User: The target is a heavy metal transport/detoxification protein from Thermodesulfobium: MKVYVSGMTCMHCKMTVERLFSQIDGVEKVEVDLTTGIVNVKSSKNISKEVLEKSLEDTAYKVEKVEY

The starting antibody Fv is: VH: QVQLVQSGAEVKKPGASVKVSCKASGYRFTTYFINWVRQAPGQGLEWMGLIDPLNGKPNYAQKLQGRVTMTTDTSTSTAYMELRSLRSDDTAVYYCARALLFEPLDYWGQGTLVTVSS VL: DIQMTQSPSSLSASVGDRVTITCKASQNVDIFLGWYQQKPGKAPKRLIYSGSILSSGVPSRFSGSGSGTEFTLTISNLQPEDFATYYCQQTDELPTTFGQGTKLEIK

Predicted structure:
Amino acid sequence: MKVYVSGMTCMHCKMTVERLFSQIDGVEKVEVDLTTGIVNVKSSKNISKEVLEKSLEDTAYKVEKVEY
Amino acid sequence: QVQLVQSGAEVKKPGASVKVSCKASGYRFTTYFINWVRQAPGQGLEWMGLIDPLNGKPNYAQKLQGRVTMTTDTSTSTAYMELRSLRSDDTAVYYCARALLFEPLDYWGQGTLVTVSS
Amino acid sequence: DIQMTQSPSSLSASVGDRVTITCKASQNVDIFLGWYQQKPGKAPKRLIYSGSILSSGVPSRFSGSGSGTEFTLTISNLQPEDFATYYCQQTDELPTTFGQGTKLEIK
């Protein structure tokens, strides 16, 4: 799945989002592309936008949309 | 609600060791780093180090390297900081606080006064 | 290590005033800076993160600005409860470091 995340401008941002999404139940792999703001998520199940948003709620990063 | 609760105040003699506990609740313990920060009477904040509860790996302030050990027990959601070979200038309030690695500390424990006197 | 220098070290102000506190980093820290308020006998409370984002529950009279090497905390319409010590912290790299603090006192 592709997760579009705004506010990621640097390697620190990439590391943070990868840490947070990797701890979501069912997530197997997380790869952040800082150039596009796209986070590629490999998972055993679909992860709702609401779960992804909850994962980032204490950060400056925002989920803009999700493509399944 | 996120809460960090620390062990009680301690009085120590020079050369002794102290171990402060920090019990976390209200969040997934492995998500956030536990930082330790101390403050001598009338002084500013001094970062001592942090530990990643996910893998147990600490990072210590260079000044304290060799005297400090930070650990976690994920089964009890508790972090520990041990400071050895205490000196009078180690007298301070010791705080635990959580953060993501590149973020400011959003929740703090209540602090633990450690007094080192001869 | 990145050194954080706060100015002023202390200031006196009256209720209703607008005050600014400056934090200067010895190298570029991007937006990775926080501001804390600390009252005597209490743990610090985070006011601002990412240089300018207000923490939940913090009054809107507090604001943060800046990026890179120079950051400001502004308190508008100063209230009696705002008299405290304020700290900045860079979180761009380890060891993370605090400014020396700014004590805000009632005039």

Where is the site?

Advisor: It spans helical residues H12, M15, T16, R19, L20 and Q23, plus loops at G7 to C10 and E57 to Y61. Numbering is sequential along each chain; antibody residues carry VH or VL, and unlabelled ones are the target's. All structures and outcomes here are computed, not experimentally verified.

User: Take T to Q at position 30 in VH, with I to M at 53 and D to Y at 92 in VL. Respectively, the old residues hydrogen-bond to R19 and Q23, touch A60, and hydrogen-bond to H12. Better, worse or tie?

Advisor: Predicted worse, so the starting design remains the parent sequence. No reliable pose emerges; longer side chains may disturb these contacts.

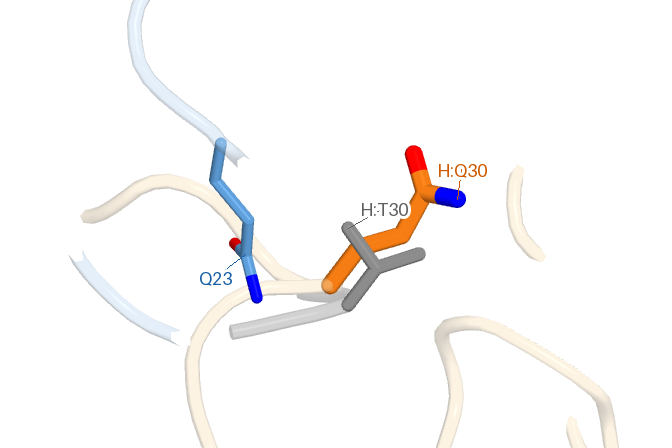
T to Q at VH position 30 near Q23, with old side chains gray, new ones orange and target residues blue. Dashes in these pictures mark polar contacts in a single prediction; the text counts only contacts that most of the models share.

User: Does T to S at position 31 and D to T at 52 in VH, with F to I at 32 in VL, help or hurt? VH T31 hydrogen-bonds to R19 and Q23, VH D52 salt-bridges R19, and VL F32 lies against C10 and H12.

Advisor: It hurts badly in the prediction, leaving the pose uncertain. Losing the acid and the aromatic ring could each contribute.

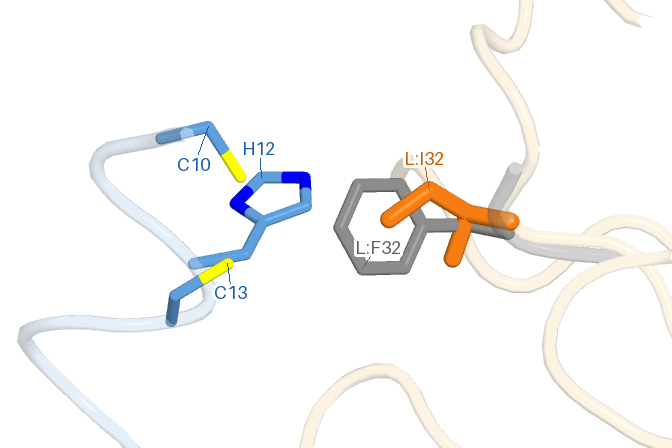
F to I at VL position 32, overlaid on the parent's pose, beside C10, H12 and C13.

User: What is expected from V to I at position 29, I to R at 31 and E to S at 93 in VL? These loop residues have no steady target contact.

Advisor: Likely improved, and this becomes the parent sequence. VL R31 hydrogen-bonds to T9 and the G7 backbone, while the others stay unengaged. Arginine's reach plausibly helps, though its effect isn't isolated.

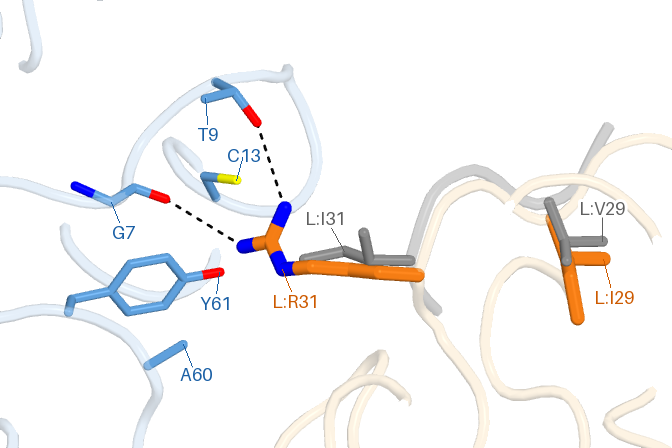
The mutations at VL 29 and 31, with G7, T9, C13, A60 and Y61.

User: How would you tag D to Y at position 92 in VL alone? Its backbone and side chain hydrogen-bond to H12.

Advisor: A predicted tie, so it isn't kept. The backbone bond persists, and ring packing against H12 apparently offsets the lost side-chain bond.

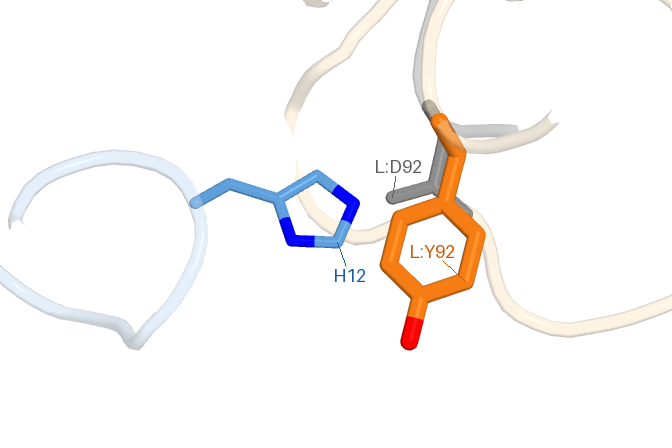
D to Y at VL position 92, beside H12.

User: Consider L to Y at position 100 and L to I at 101 in VH's CDR-H3, with Y to H at 49 in VL's framework. VH L100 touches L20, VH L101 grazes M15 and T16, and VL Y49 rests on D58 and T59. Help or hurt?

Advisor: The model says it hurts greatly, and finds no dependable pose. Tyrosine may crowd L20, and histidine offers less packing surface.

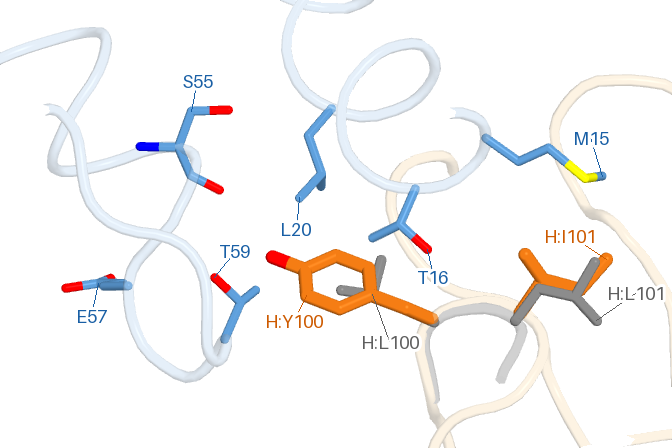
The mutations at VH 100 and 101, overlaid on the parent's pose, near M15, T16 and L20.

User: What about D to S at position 106 in VH? It has no steady contact now, though it starts out near D58.

Advisor: Likely improved, making a new parent sequence. Serine gains no steady contact either, so the benefit may come from removing repulsion between acids.

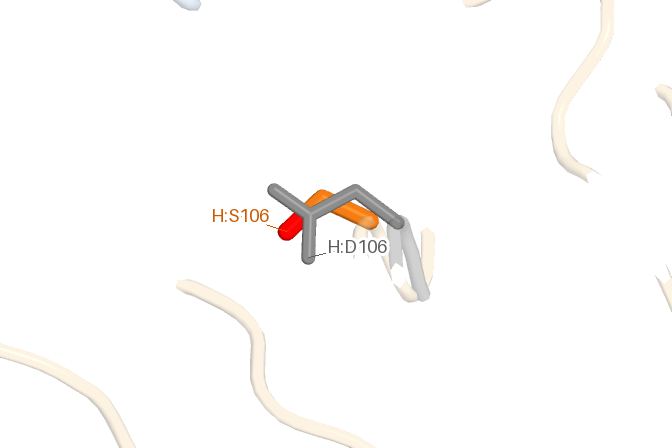
D to S at VH position 106, with no target residue close enough to draw.

User: Tag L to A at position 100 and P to T at 104 in VH, with S to A at 55 in VL. Only VH L100 makes steady contact, with L20.

Advisor: Predicted far better, and all three enter the parent sequence. VH A100 still touches L20, and the other two remain unengaged. VH L54 now packs against R19, while VH L101 packs against M15 and hydrogen-bonds to T16 through its backbone. A smaller side chain and a proline-free loop may allow closer seating, but their contributions can't be separated.

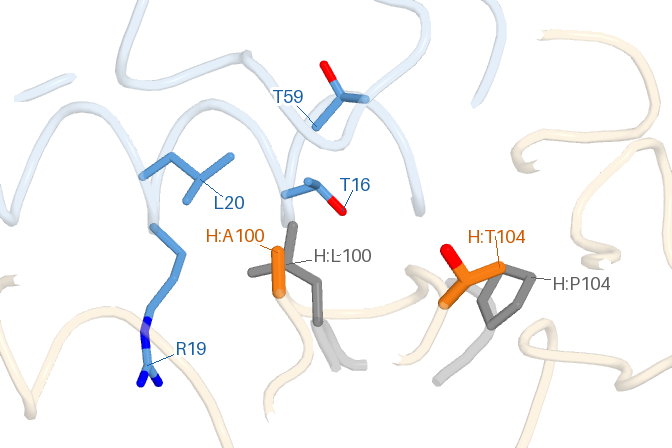
The mutations at VH 100 and 104, with T16, R19, L20 and T59.

User: Does R to K at position 28, D to N at 52 and L to Y at 54 in VH help or hurt? VH R28 touches Q23 and hydrogen-bonds to its backbone; the other two, in CDR-H2, engage R19.

Advisor: It is expected to hurt severely, with no trustworthy pose. Asparagine cannot supply R19's countercharge, one possible cause.

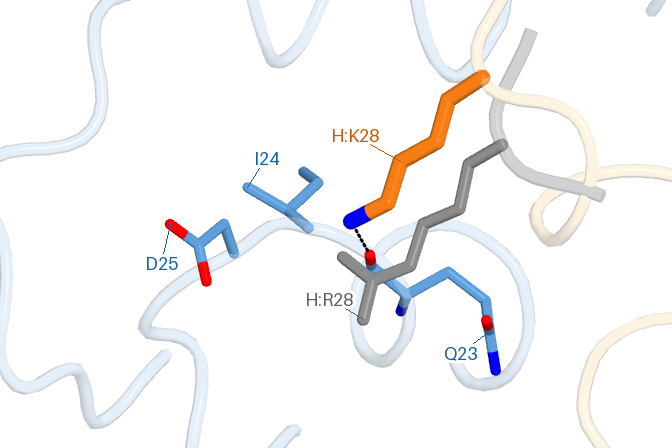
R to K at VH position 28, near Q23, I24 and D25.

User: What is the outlook for E to R at position 103 in VH? This CDR-H3 glutamate lies against T59.

Advisor: Likely much impaired, and the pose is unresolved. Reversed charge or added length may be responsible.

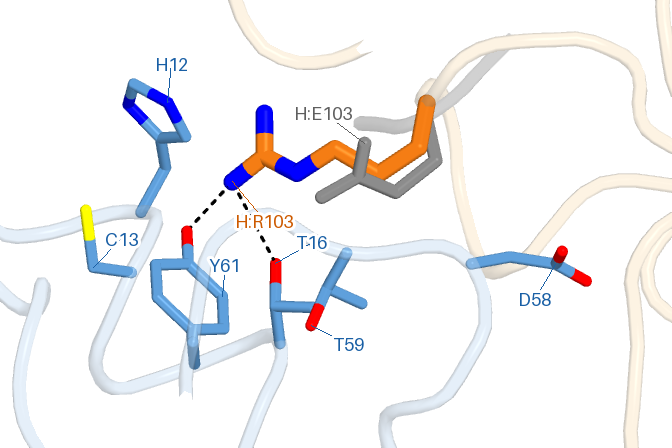
E to R at VH position 103, with H12, T16, D58, T59 and Y61.

User: And E to Y at that position, against T59: better, worse or tie?

Advisor: Predicted far worse, again without a settled pose. Positive charge alone therefore can't explain both results. Glutamate's size or charge seems important, though its T59 contact doesn't show why.

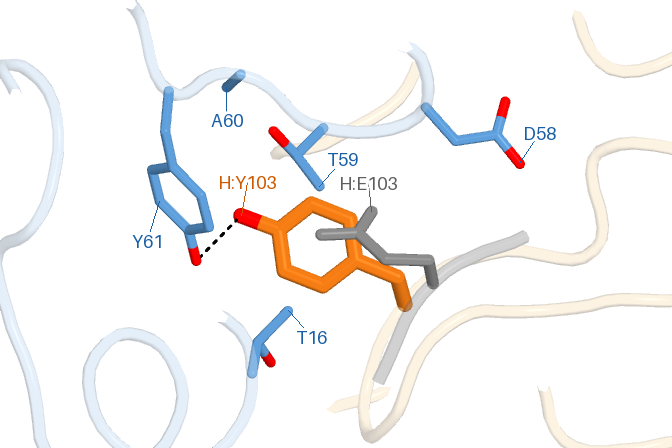
E to Y at VH position 103, with T16 and D58 to Y61.

User: Try R to K at position 98 and E to M at 103 in VH, with Y to L at 49 in VL. VH R98 salt-bridges D58, VH E103 touches T59, and VL Y49 covers both while hydrogen-bonding to E57's backbone. Help or hurt?

Advisor: It hurts heavily in the model, which cannot place it confidently. Leucine lacks the hydroxyl and lysine has less reach, but losing glutamate might suffice.

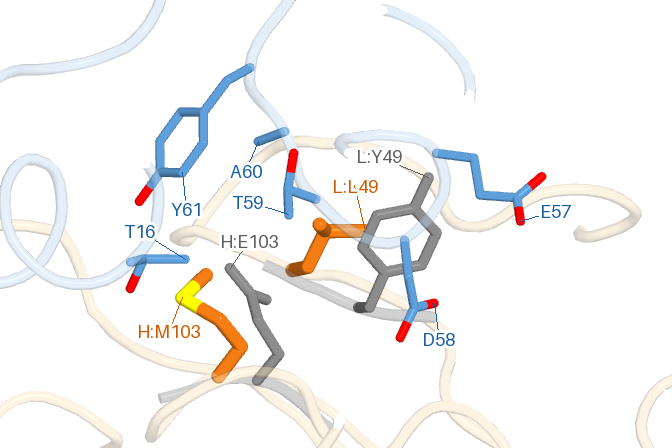
The mutations at VL 49 and VH 103, with T16 and E57 to Y61.

User: What should follow Y to F at position 32 and L to G at 101 in VH, with D to E at 92 in VL? The old residues contact L20, M15 and T16, and H12, respectively.

Advisor: Likely much impaired. VH F32 keeps L20, but VH G101 only brushes T16, and VL E92 scarcely reaches H12. VL F32 shifts from H12 to C13, and VH E103 trades T59 for a hydrogen bond to Y61. A loosened hold on the helix probably explains the decline.

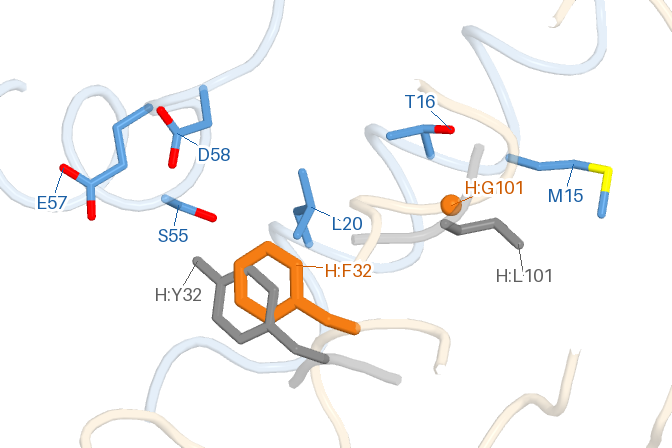
The mutations at VH 32 and 101, with M15, T16, L20, E57 and D58.

User: Tag T to V at position 31 in VH. It now packs against Q23, with its backbone bonded to R19.

Advisor: A tie in the prediction, so threonine stays. Similarly shaped valine keeps both contacts, suggesting the hydroxyl is dispensable. Other contacts shuffle: VH L101, for example, replaces VH L54 against R19.

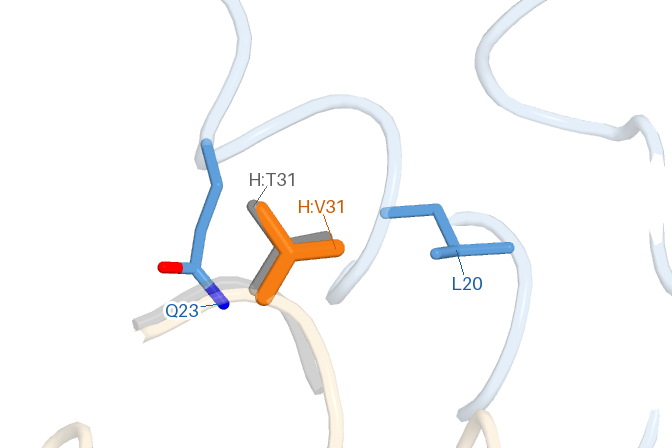
T to V at VH position 31, beside L20 and Q23.

User: Does L to D at positions 54 and 101 in VH, with I to F at 53 in VL, help or hurt? These touch R19, M15 and T16, and A60, respectively.

Advisor: It is predicted to hurt sharply, and no clear pose forms. Aspartate is probably a poor partner for nonpolar M15, and phenylalanine may crowd A60.

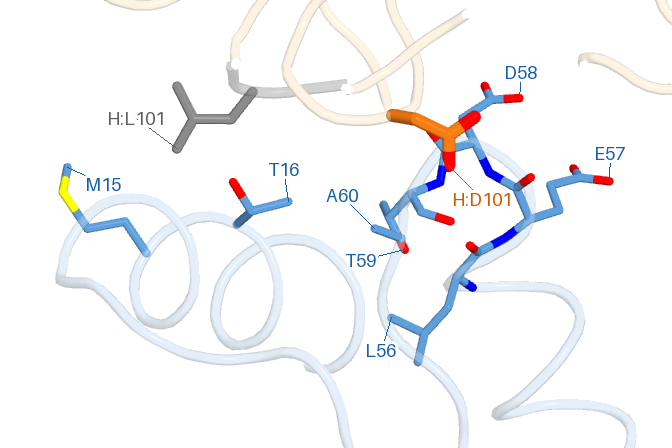
L to D at VH position 101, overlaid on the parent's pose, with M15, T16 and L56 to A60.

User: What is expected of T to D at position 31, F to L at 33 and F to H at 102 in VH? VH T31 meets R19 and Q23, VH F33 lies against R19, and VH F102 against H12 and M15.

Advisor: Likely much impaired, with an indeterminate pose. Losing broad nonpolar rings could weaken packing, and the added charge may also cost.

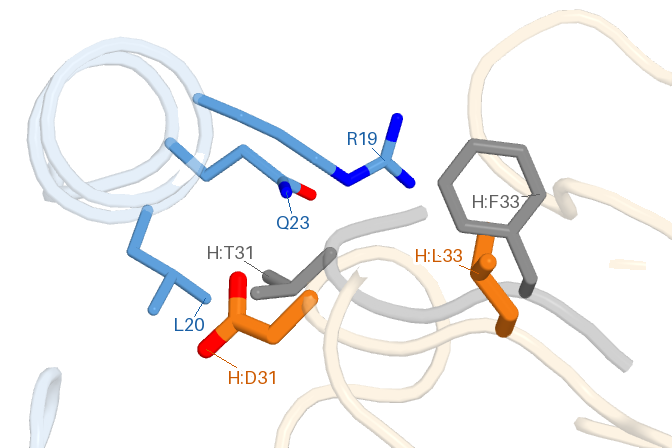
The mutations at VH 31 and 33, with R19, L20 and Q23.

User: Tag L to R at position 54, A to V at 100 and F to I at 102 in VH. These touch R19, L20, and H12 and M15, respectively.

Advisor: Predicted far worse, with no convincing pose. Arginine may repel R19, valine adds bulk beside L20, and isoleucine lacks the ring; any could matter.

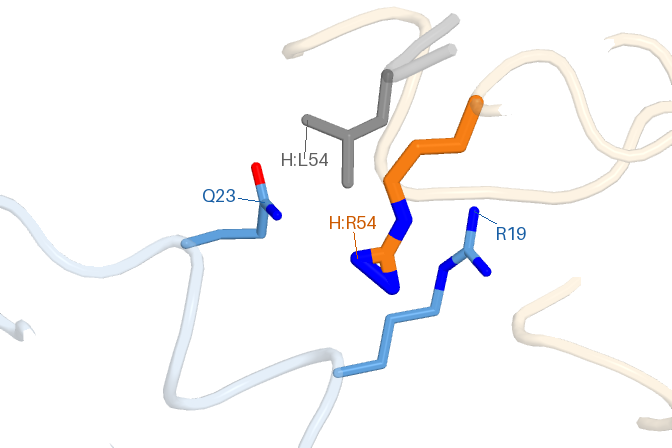
L to R at VH position 54, near R19 and Q23.

User: Which design is best overall, and what does this target want?

Advisor: The standing parent sequence, predicted far better than the start, carries VH A100, T104 and S106 with VL I29, R31, A55 and S93: VH: QVQLVQSGAEVKKPGASVKVSCKASGYRFTTYFINWVRQAPGQGLEWMGLIDPLNGKPNYAQKLQGRVTMTTDTSTSTAYMELRSLRSDDTAVYYCARAALFETLSYWGQGTLVTVSS VL: DIQMTQSPSSLSASVGDRVTITCKASQNIDRFLGWYQQKPGKAPKRLIYSGSILASGVPSRFSGSGSGTEFTLTISNLQPEDFATYYCQQTDSLPTTFGQGTKLEIK

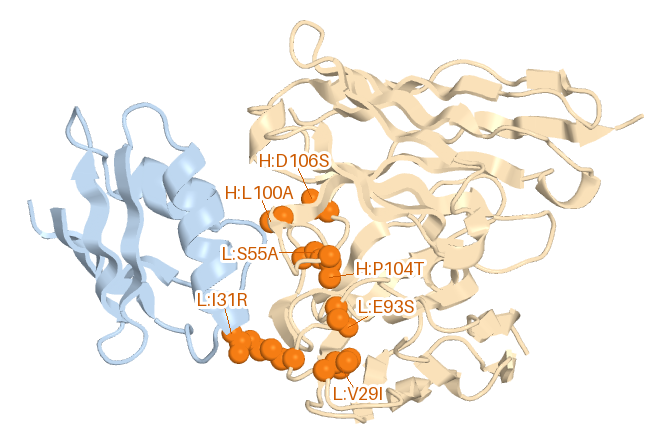
The final complex, target pale blue and binder pale orange, with changed side chains as orange spheres.

The predictions favor an acid at VH 52 for R19, flanked by nonpolar VH F33 and L54, with VH R28, T30 and T31 meeting Q23. Along the helix, they favor small VH A100 beside L20, nonpolar VH L101 against M15, and aromatic VH F102 and VL F32 at H12.

On the loops, D58 pairs with VH R98 and VL R46 and, in this final model, hydrogen-bonds to neutral VH S106. VL Y49 covers E57 to T59, VL I53 touches A60, and VL R31 reaches G7 and T9. Valine at VH 31 and tyrosine at VL 92 appear tolerated.

Avoid aspartate at VH 106 and replacing VH E103, the preferences best supported by single mutations. More tentatively, since the evidence comes from combined mutations, avoid losing VH D52, enlarging VH A100 or stripping the nonpolar side chains that line the helix.